Researcher: The target is a BON domain-containing protein from Sinorhizobium: MILVTHDPSRQNCQGSDSASLIASVRCAIASEVPFDVTNLSYRVLGDSIVIEGNVVKRSDAELIHRIAEDIAGQGRVIMRVGGINH

The starting binder is a nanobody, numbered sequentially rather than by an antibody scheme: QVQLVESGGGVVQAGGSLRLSCAASGSDISNYFMAWYRQAPGNVRRLVAAISSRNGNTNYEDSVRGRFTISRDNAENTVSLQMNSLKPEDTAIYYCNVLSVDYDTYSVSSSWGQGTQVTVSS

Predicted structure:
Amino acid sequence: MILVTHDPSRQNCQGSDSASLIASVRCAIASEVPFDVTNLSYRVLGDSIVIEGNVVKRSDAELIHRIAEDIAGQGRVIMRVGGINH
Amino acid sequence: QVQLVESGGGVVQAGGSLRLSCAASGSDISNYFMAWYRQAPGNVRRLVAAISSRNGNTNYEDSVRGRFTISRDNAENTVSLQMNSLKPEDTAIYYCNVLSVDYDTYSVSSSWGQGTQVTVSS
Repeated sequence: MILVTHDPSRQNCQGSDSASLIASVRCAIASEVPFDVTNLSYRVLGDSIVIEGNVVKRSDAELIHRIAEDIAGQGRVIMRVGGINH
Repeated sequence: QVQLVESGGGVVQAGGSLRLSCAASGSDISNYFMAWYRQAPGNVRRLVAAISSRNGNTNYEDSVRGRFTISRDNAENTVSLQMNSLKPEDTAIYYCNVLSVDYDTYSVSSSWGQGTQVTVSS
């Protein structure tokens, strides 16, 4: 017998989360980049979004930053994403 | 290069319906990320609904799920938002956005419409 379990915390755009800005930015990044971004975390700080974590390349972090600013607005994204290489 | 024109906004009573349309020109947007955002006075612009470019999945802000439907018509190069059971809290300027990522050049191409006002009176 194979048990299938669901993890309700995996629903990014769900529910009681009042930070629809996070949902906006997370959905665009996760949908549109060709590399793994599941290790990134997002939180709201005032009218800005803070993106934290690590990616392999610094150019990948720059791409994330461009997508996020396009959606959230110029100057409304705080990047705390480091490159593992370099 | 992609130009977007929204239409379909207006004034409607609570419980009513509106259909927003976003017509794209300049390029075929059939494989773009497509989204509707809204901005109420004094707030930041926030996602209402989106269609992912890679798998076509839809996502909705929780407060509109079950009432709003995003759809696309690739033959007409348009994205639409059907809004049912409208509430006064849905009052906002609604913006259409399309976005394409080119990983070979690390570039993002996006376009925003100028917005269309939706006003829901009680």

Modeller: Every structure and outcome here is computed, and none is measured.

Researcher: The binder's L99, in CDR3, rests against target E32. Would L to N at position 99 make it bind any differently?

Modeller: Yes, far more weakly in the prediction, with no reliable placement on the target. A polar amide may suit this spot less than leucine does. The starting design remains the baseline.

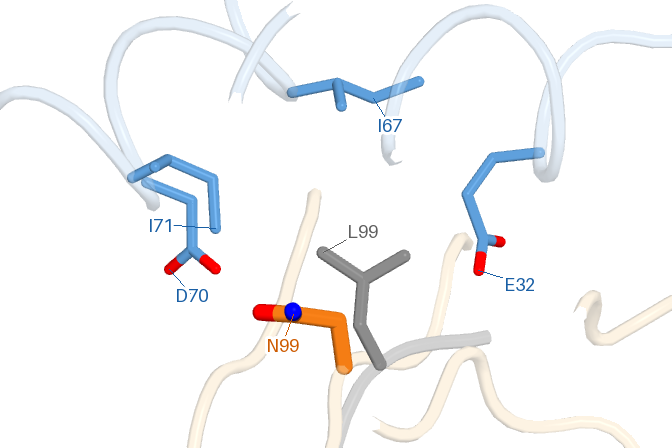
L to N at position 99 near target E32, I67, D70 and I71, with the old side chain gray, the new orange and target residues blue. The close-ups each come from a single predicted structure, whose polar contacts are dashed; the text counts only contacts that most of the models share.

Researcher: Binder F33 touches target A28, S31 and E32, while binder Y106 hydrogen-bonds to target K57, S59 and R66. How is binding affected by F to Y at position 33 with Y to T at position 106?

Modeller: Positively, as modelled, so this becomes the baseline. Y33 keeps the same partners. T106 retains the backbone bond to R66 and lies against target S59, E62 and L63, while binder Y103 picks up K57. Threonine may fit this helix better, but either substitution could be responsible.

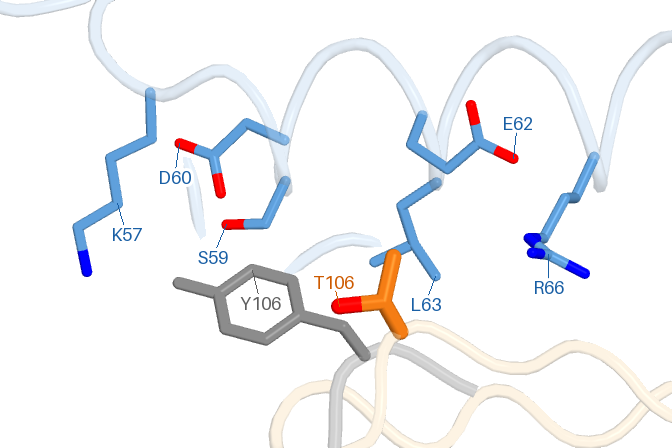
Y to T at position 106, with target K57, S59, E62, L63 and R66.

Researcher: Binder Y33 covers target A28, S31 and E32, and binder V108 meets target R66. Would Y to E at position 33 with V to M at position 108 improve the binder?

Modeller: Probably not; it looks far worse, with no dependable complex. Glutamate might repel target E32, though methionine could also contribute.

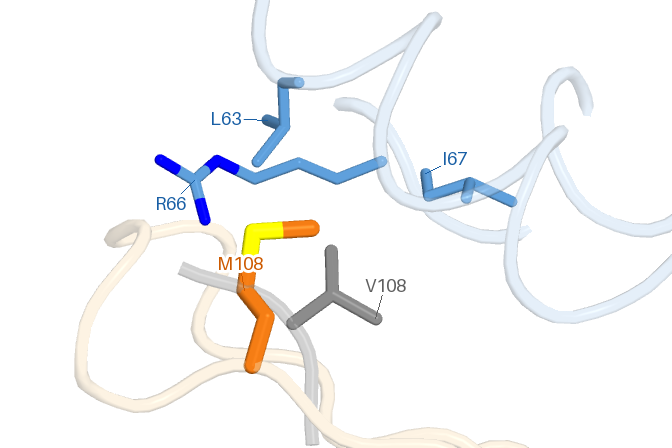
V to M at position 108, overlaid on the earlier pose beside target L63, R66 and I67.

Researcher: Binder L99 touches target E32; binder Y103 contacts target P34 and F35 and hydrogen-bonds to K57 and D60. What do L to A at position 99 and Y to D at position 103 do to affinity?

Modeller: They sharply reduce predicted affinity and leave the pose uncertain. Both remove packing surface, and aspartate may repel target D60.

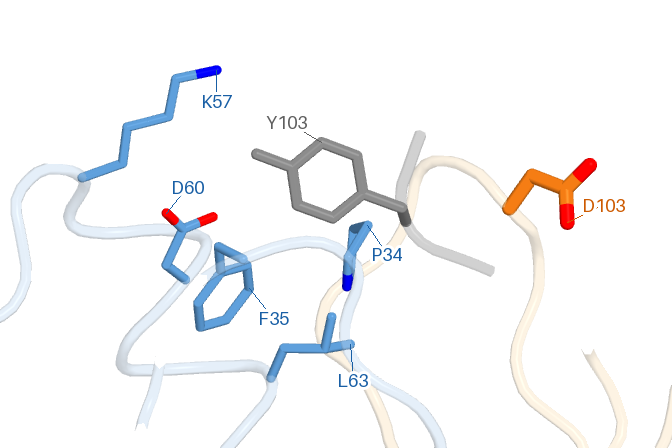
Y to D at position 103, overlaid on the earlier pose beside target P34, F35, K57 and D60.

Researcher: With binder Y33 against target A28, S31 and E32, and binder V108 against target R66, is Y to V at position 33 with V to F at position 108 good or bad news?

Modeller: Very bad news for predicted binding; no convincing arrangement emerges. Valine may leave a gap, or phenylalanine may crowd the helix.

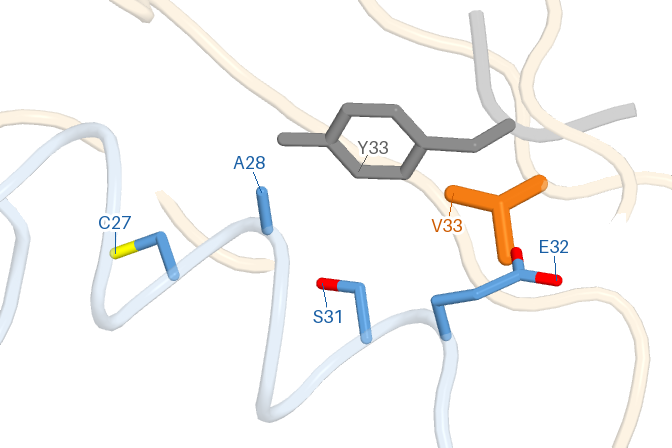
Y to V at position 33, with target C27, A28, S31 and E32.

Researcher: In CDR2, S53 hydrogen-bonds to target E32 through backbone and side chain, and N59 grazes target C13. Would S to D at position 53 with N to G at position 59 change binding?

Modeller: Yes, it is predicted to be far weaker, without a settled pose. Repulsion from E32 is plausible, as is glycine loosening the binder.

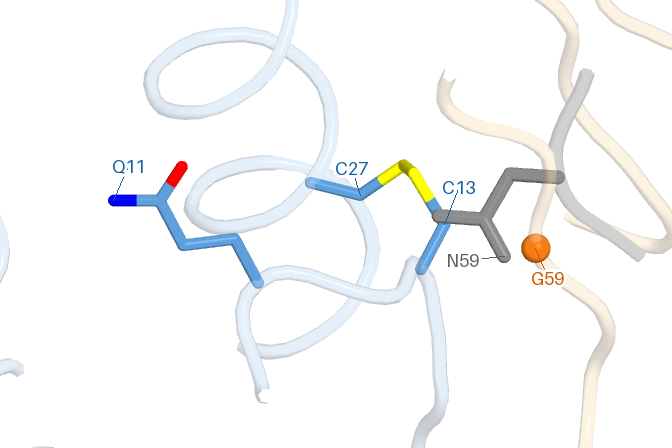
N to G at position 59, with target Q11, C13 and C27.

Researcher: Binder R54 has no consistent partner, while Y103 contacts target P34, F35, K57 and D60. How is binding affected by R to Q at position 54 with Y to R at position 103?

Modeller: Positively, the prediction says, and both carry forward. The pose shifts: Q54 hydrogen-bonds to the target backbone at S31, E32 and V33, while R103 keeps only P34. The new bonds may outweigh tyrosine's lost contacts, though neither substitution is isolated.

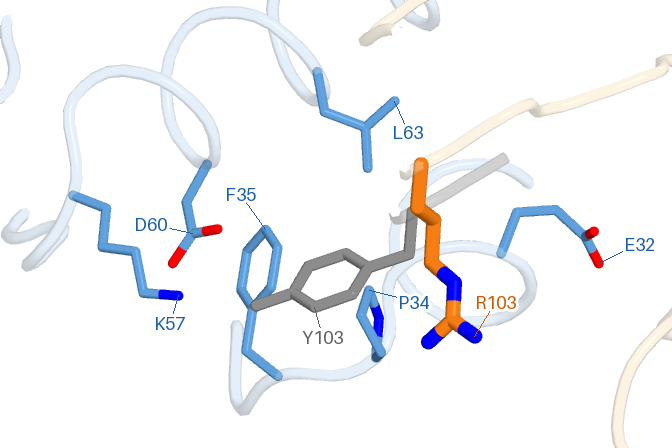
Y to R at position 103, with target E32, P34, F35, K57 and D60.

Researcher: Binder S53 still bonds to target E32 through backbone and side chain. Would S to G at position 53 make the binder better?

Modeller: Probably, yes, and this candidate becomes the baseline. G53 keeps the backbone bond, binder S52 gains a hydrogen bond to E32, and Q54 trades its bond to E32's backbone for packing. Removing the side chain may let CDR2 settle around that glutamate.

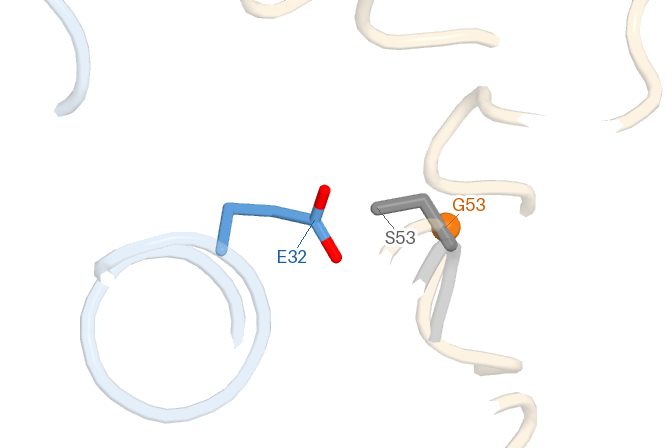
S to G at position 53, with target E32.

Researcher: Binder Y33 now covers target C27, A28, S31 and E32; binder S109 skims target D70. What do Y to H at position 33 and S to V at position 109 do to affinity?

Modeller: They greatly reduce expected affinity, leaving no trustworthy pose. Histidine's smaller ring may cover the helix poorly, but valine's share is unknown.

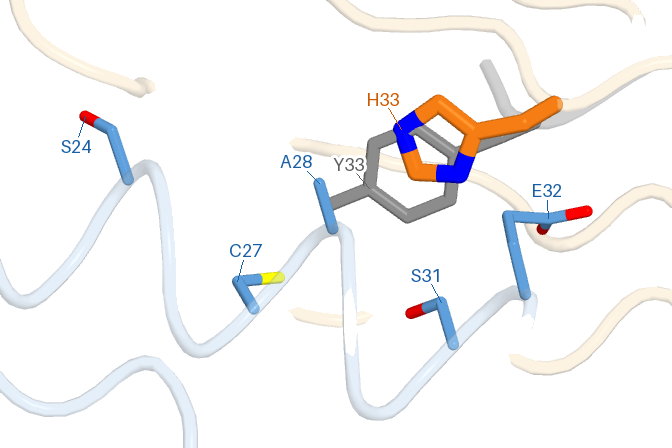
Y to H at position 33, with target C27, A28, S31 and E32.

Researcher: Binder Q54 bonds to the target backbone at S31 and V33. Binder R103 touches target P34 and now forms a salt bridge with E32. Is Q to R at position 54 with R to Y at position 103 good or bad news?

Modeller: Neither; predicted binding is about the same, so the baseline stays. R54 bonds to V33's backbone, and Y103 regains target F35, K57 and D60. With G53 present, the two pairs seem to offer comparable alternatives.

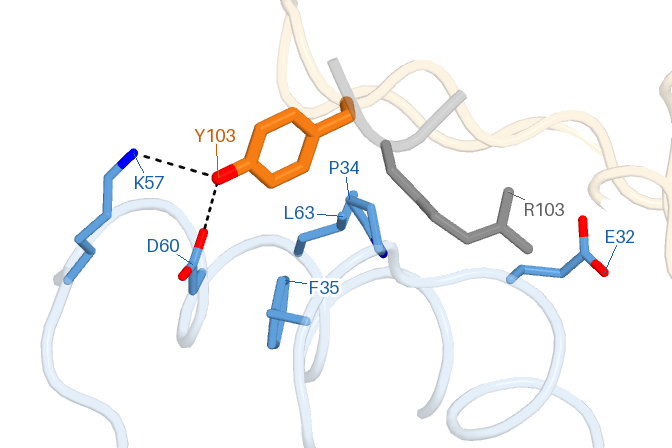
R to Y at position 103, with target E32, P34, F35, K57 and D60.

Researcher: Binder S110, in CDR3, hydrogen-bonds to target D70. Would S to K at position 110 alter binding?

Modeller: Yes, modelled binding is far weaker, with no clear placement. Although its charge complements D70, lysine may be too long for serine's spot.

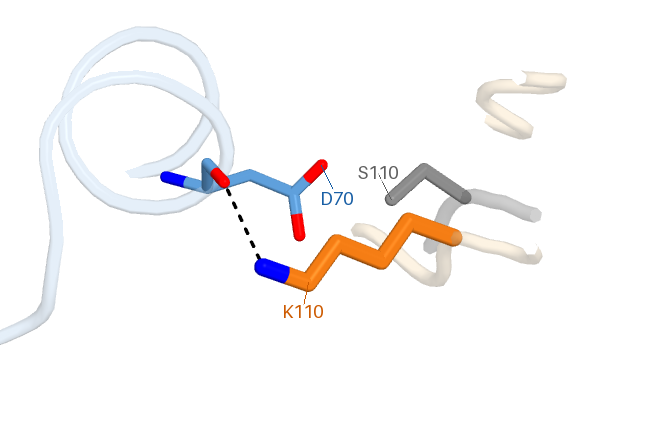
S to K at position 110, with target D70.

Researcher: Binder Q54 bonds to the backbone of target S31 and V33, and binder S110 to target D70. How is binding affected by Q to E at position 54 with S to G at position 110?

Modeller: Very negatively in the prediction, which finds no reliable complex. Both lose side-chain hydrogen-bond donors, and glutamate may also repel target E32.

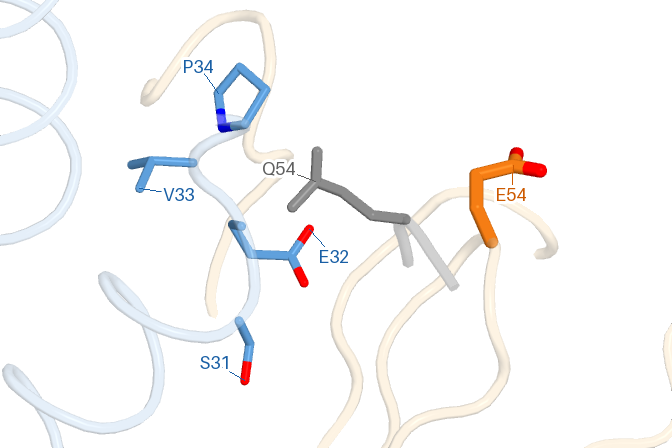
Q to E at position 54, overlaid on the earlier pose beside target S31, E32, V33 and P34.

Researcher: Binder Y33 lies on the target helix around A28, and binder S110 bonds to target D70. Would Y to N at position 33 with S to T at position 110 improve things?

Modeller: Probably not; it looks far worse, and its position is unresolved. Losing the ring could explain that, as could threonine's extra methyl group.

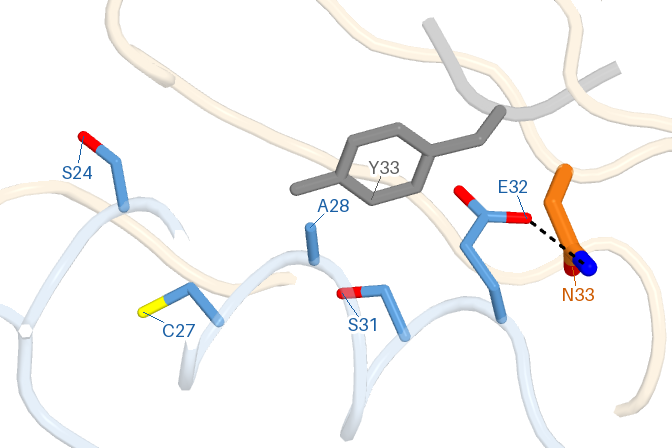
Y to N at position 33, with target C27, A28, S31 and E32.

Researcher: What does S to Y at position 110 alone do to affinity, given serine's bond to target D70?

Modeller: It reduces computed affinity steeply, with no credible pose. Tyrosine keeps a hydroxyl but probably holds it too far out, on too bulky a ring.

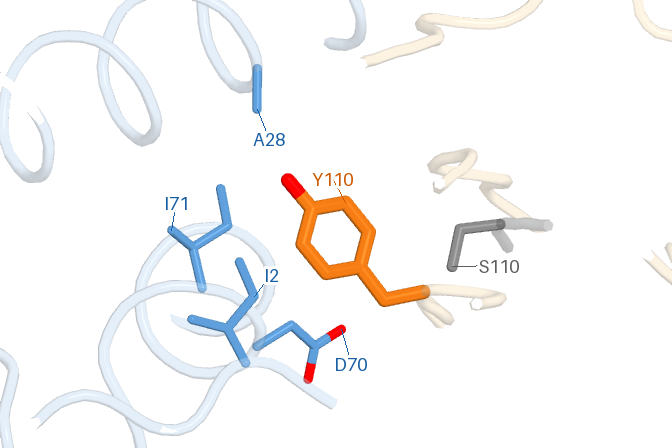
S to Y at position 110, with target I2, A28, D70 and I71.

Researcher: Binder Y33 and N59 both touch target C27, with Y33 also covering A28, S31 and E32. Is Y to L at position 33 with N to F at position 59 good or bad news?

Modeller: Bad news for predicted binding. F59 still touches C27, but L33 reaches only A28 and S31, and binder S52 and G53 lose their bonds to E32. The ring at 33 may help position CDR2.

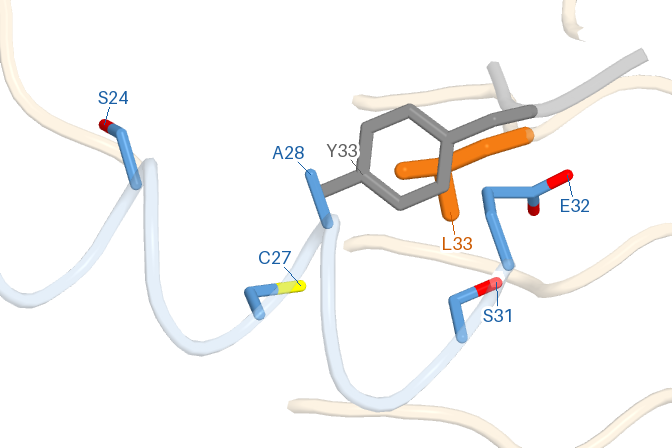
Y to L at position 33, with target C27, A28, S31 and E32.

Researcher: Binder S52 hydrogen-bonds to target E32 and S31's backbone, residues that binder Y33 also touches. Would Y to W at position 33 with S to G at position 52 change binding?

Modeller: Yes, it is expected to be far weaker. W33 keeps tyrosine's partners, but G52 hardly reaches the target, and binder Q54 and R46 lose their bonds to its backbone. Ring packing alone seems insufficient.

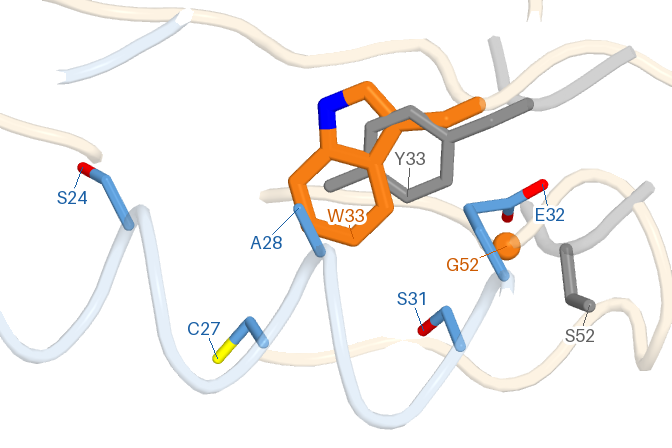
Y to W at position 33 and S to G at position 52, with target C27, A28, S31 and E32.

Researcher: Given those same baseline contacts with target S31 and E32, how is binding affected by Y to H at position 33 with S to M at position 52?

Modeller: Very negatively, as computed, with no well-defined complex. Methionine cannot replace serine's hydroxyl bonds, and histidine may pack less well.

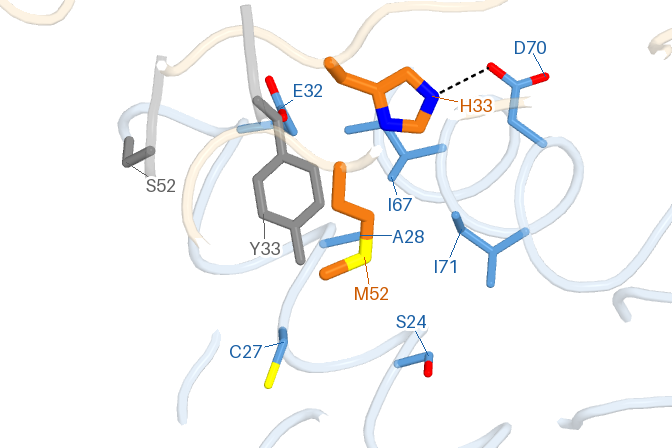
Y to H at position 33 and S to M at position 52, with target C27, A28, E32 and I67.

Researcher: Binder T105, in CDR3, only brushes target R66. Would T to Y at position 105 make the binder better?

Modeller: Probably not; it looks far worse. Y105 reaches target P34 and L63, but binder Q54 and R103 lose bonds to the target backbone at V33 and E32 respectively, and binder V101 leaves E32. Accommodating the ring apparently disturbs more valuable contacts.

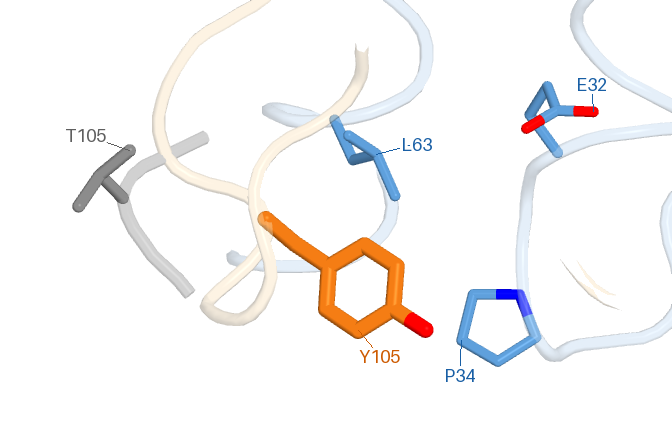
T to Y at position 105, with the old binder overlaid on the new pose beside target E32, P34 and L63.

Researcher: Which design is best overall?

Modeller: The one combining F to Y at position 33, S to G at 53, R to Q at 54, Y to R at 103 and Y to T at 106. It is predicted to bind far better than the start, with a confidently modelled interface: QVQLVESGGGVVQAGGSLRLSCAASGSDISNYYMAWYRQAPGNVRRLVAAISGQNGNTNYEDSVRGRFTISRDNAENTVSLQMNSLKPEDTAIYYCNVLSVDRDTTSVSSSWGQGTQVTVSS

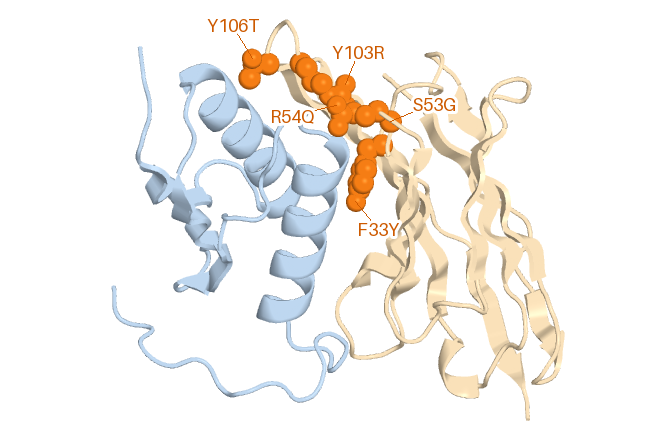
The final complex, with the target pale blue, the binder pale orange and side chains that differ from the start as orange spheres.

Researcher: What does this target want from a binder?

Modeller: The predictions favor a close fit around target C27 to P34. On the binder, that means tyrosine at 33 against the helix, serine at 52 and glycine at 53 bonding to target E32, and a hydrogen-bond donor at 54 for the exposed backbone. Binder Q54 with R103 and R54 with Y103 do about equally well alongside G53.

Along the target helix from E62 to D70, they favor compact threonine at binder position 106, nonpolar L99, V101 and V108, and a small hydroxyl at 110 for target D70.

They disfavor asparagine at 99, tyrosine at 105, and lysine or tyrosine at 110. Acidic side chains near target E32 or D60, and replacements for binder Y33 or S52, also look best avoided, though that evidence comes only from paired substitutions.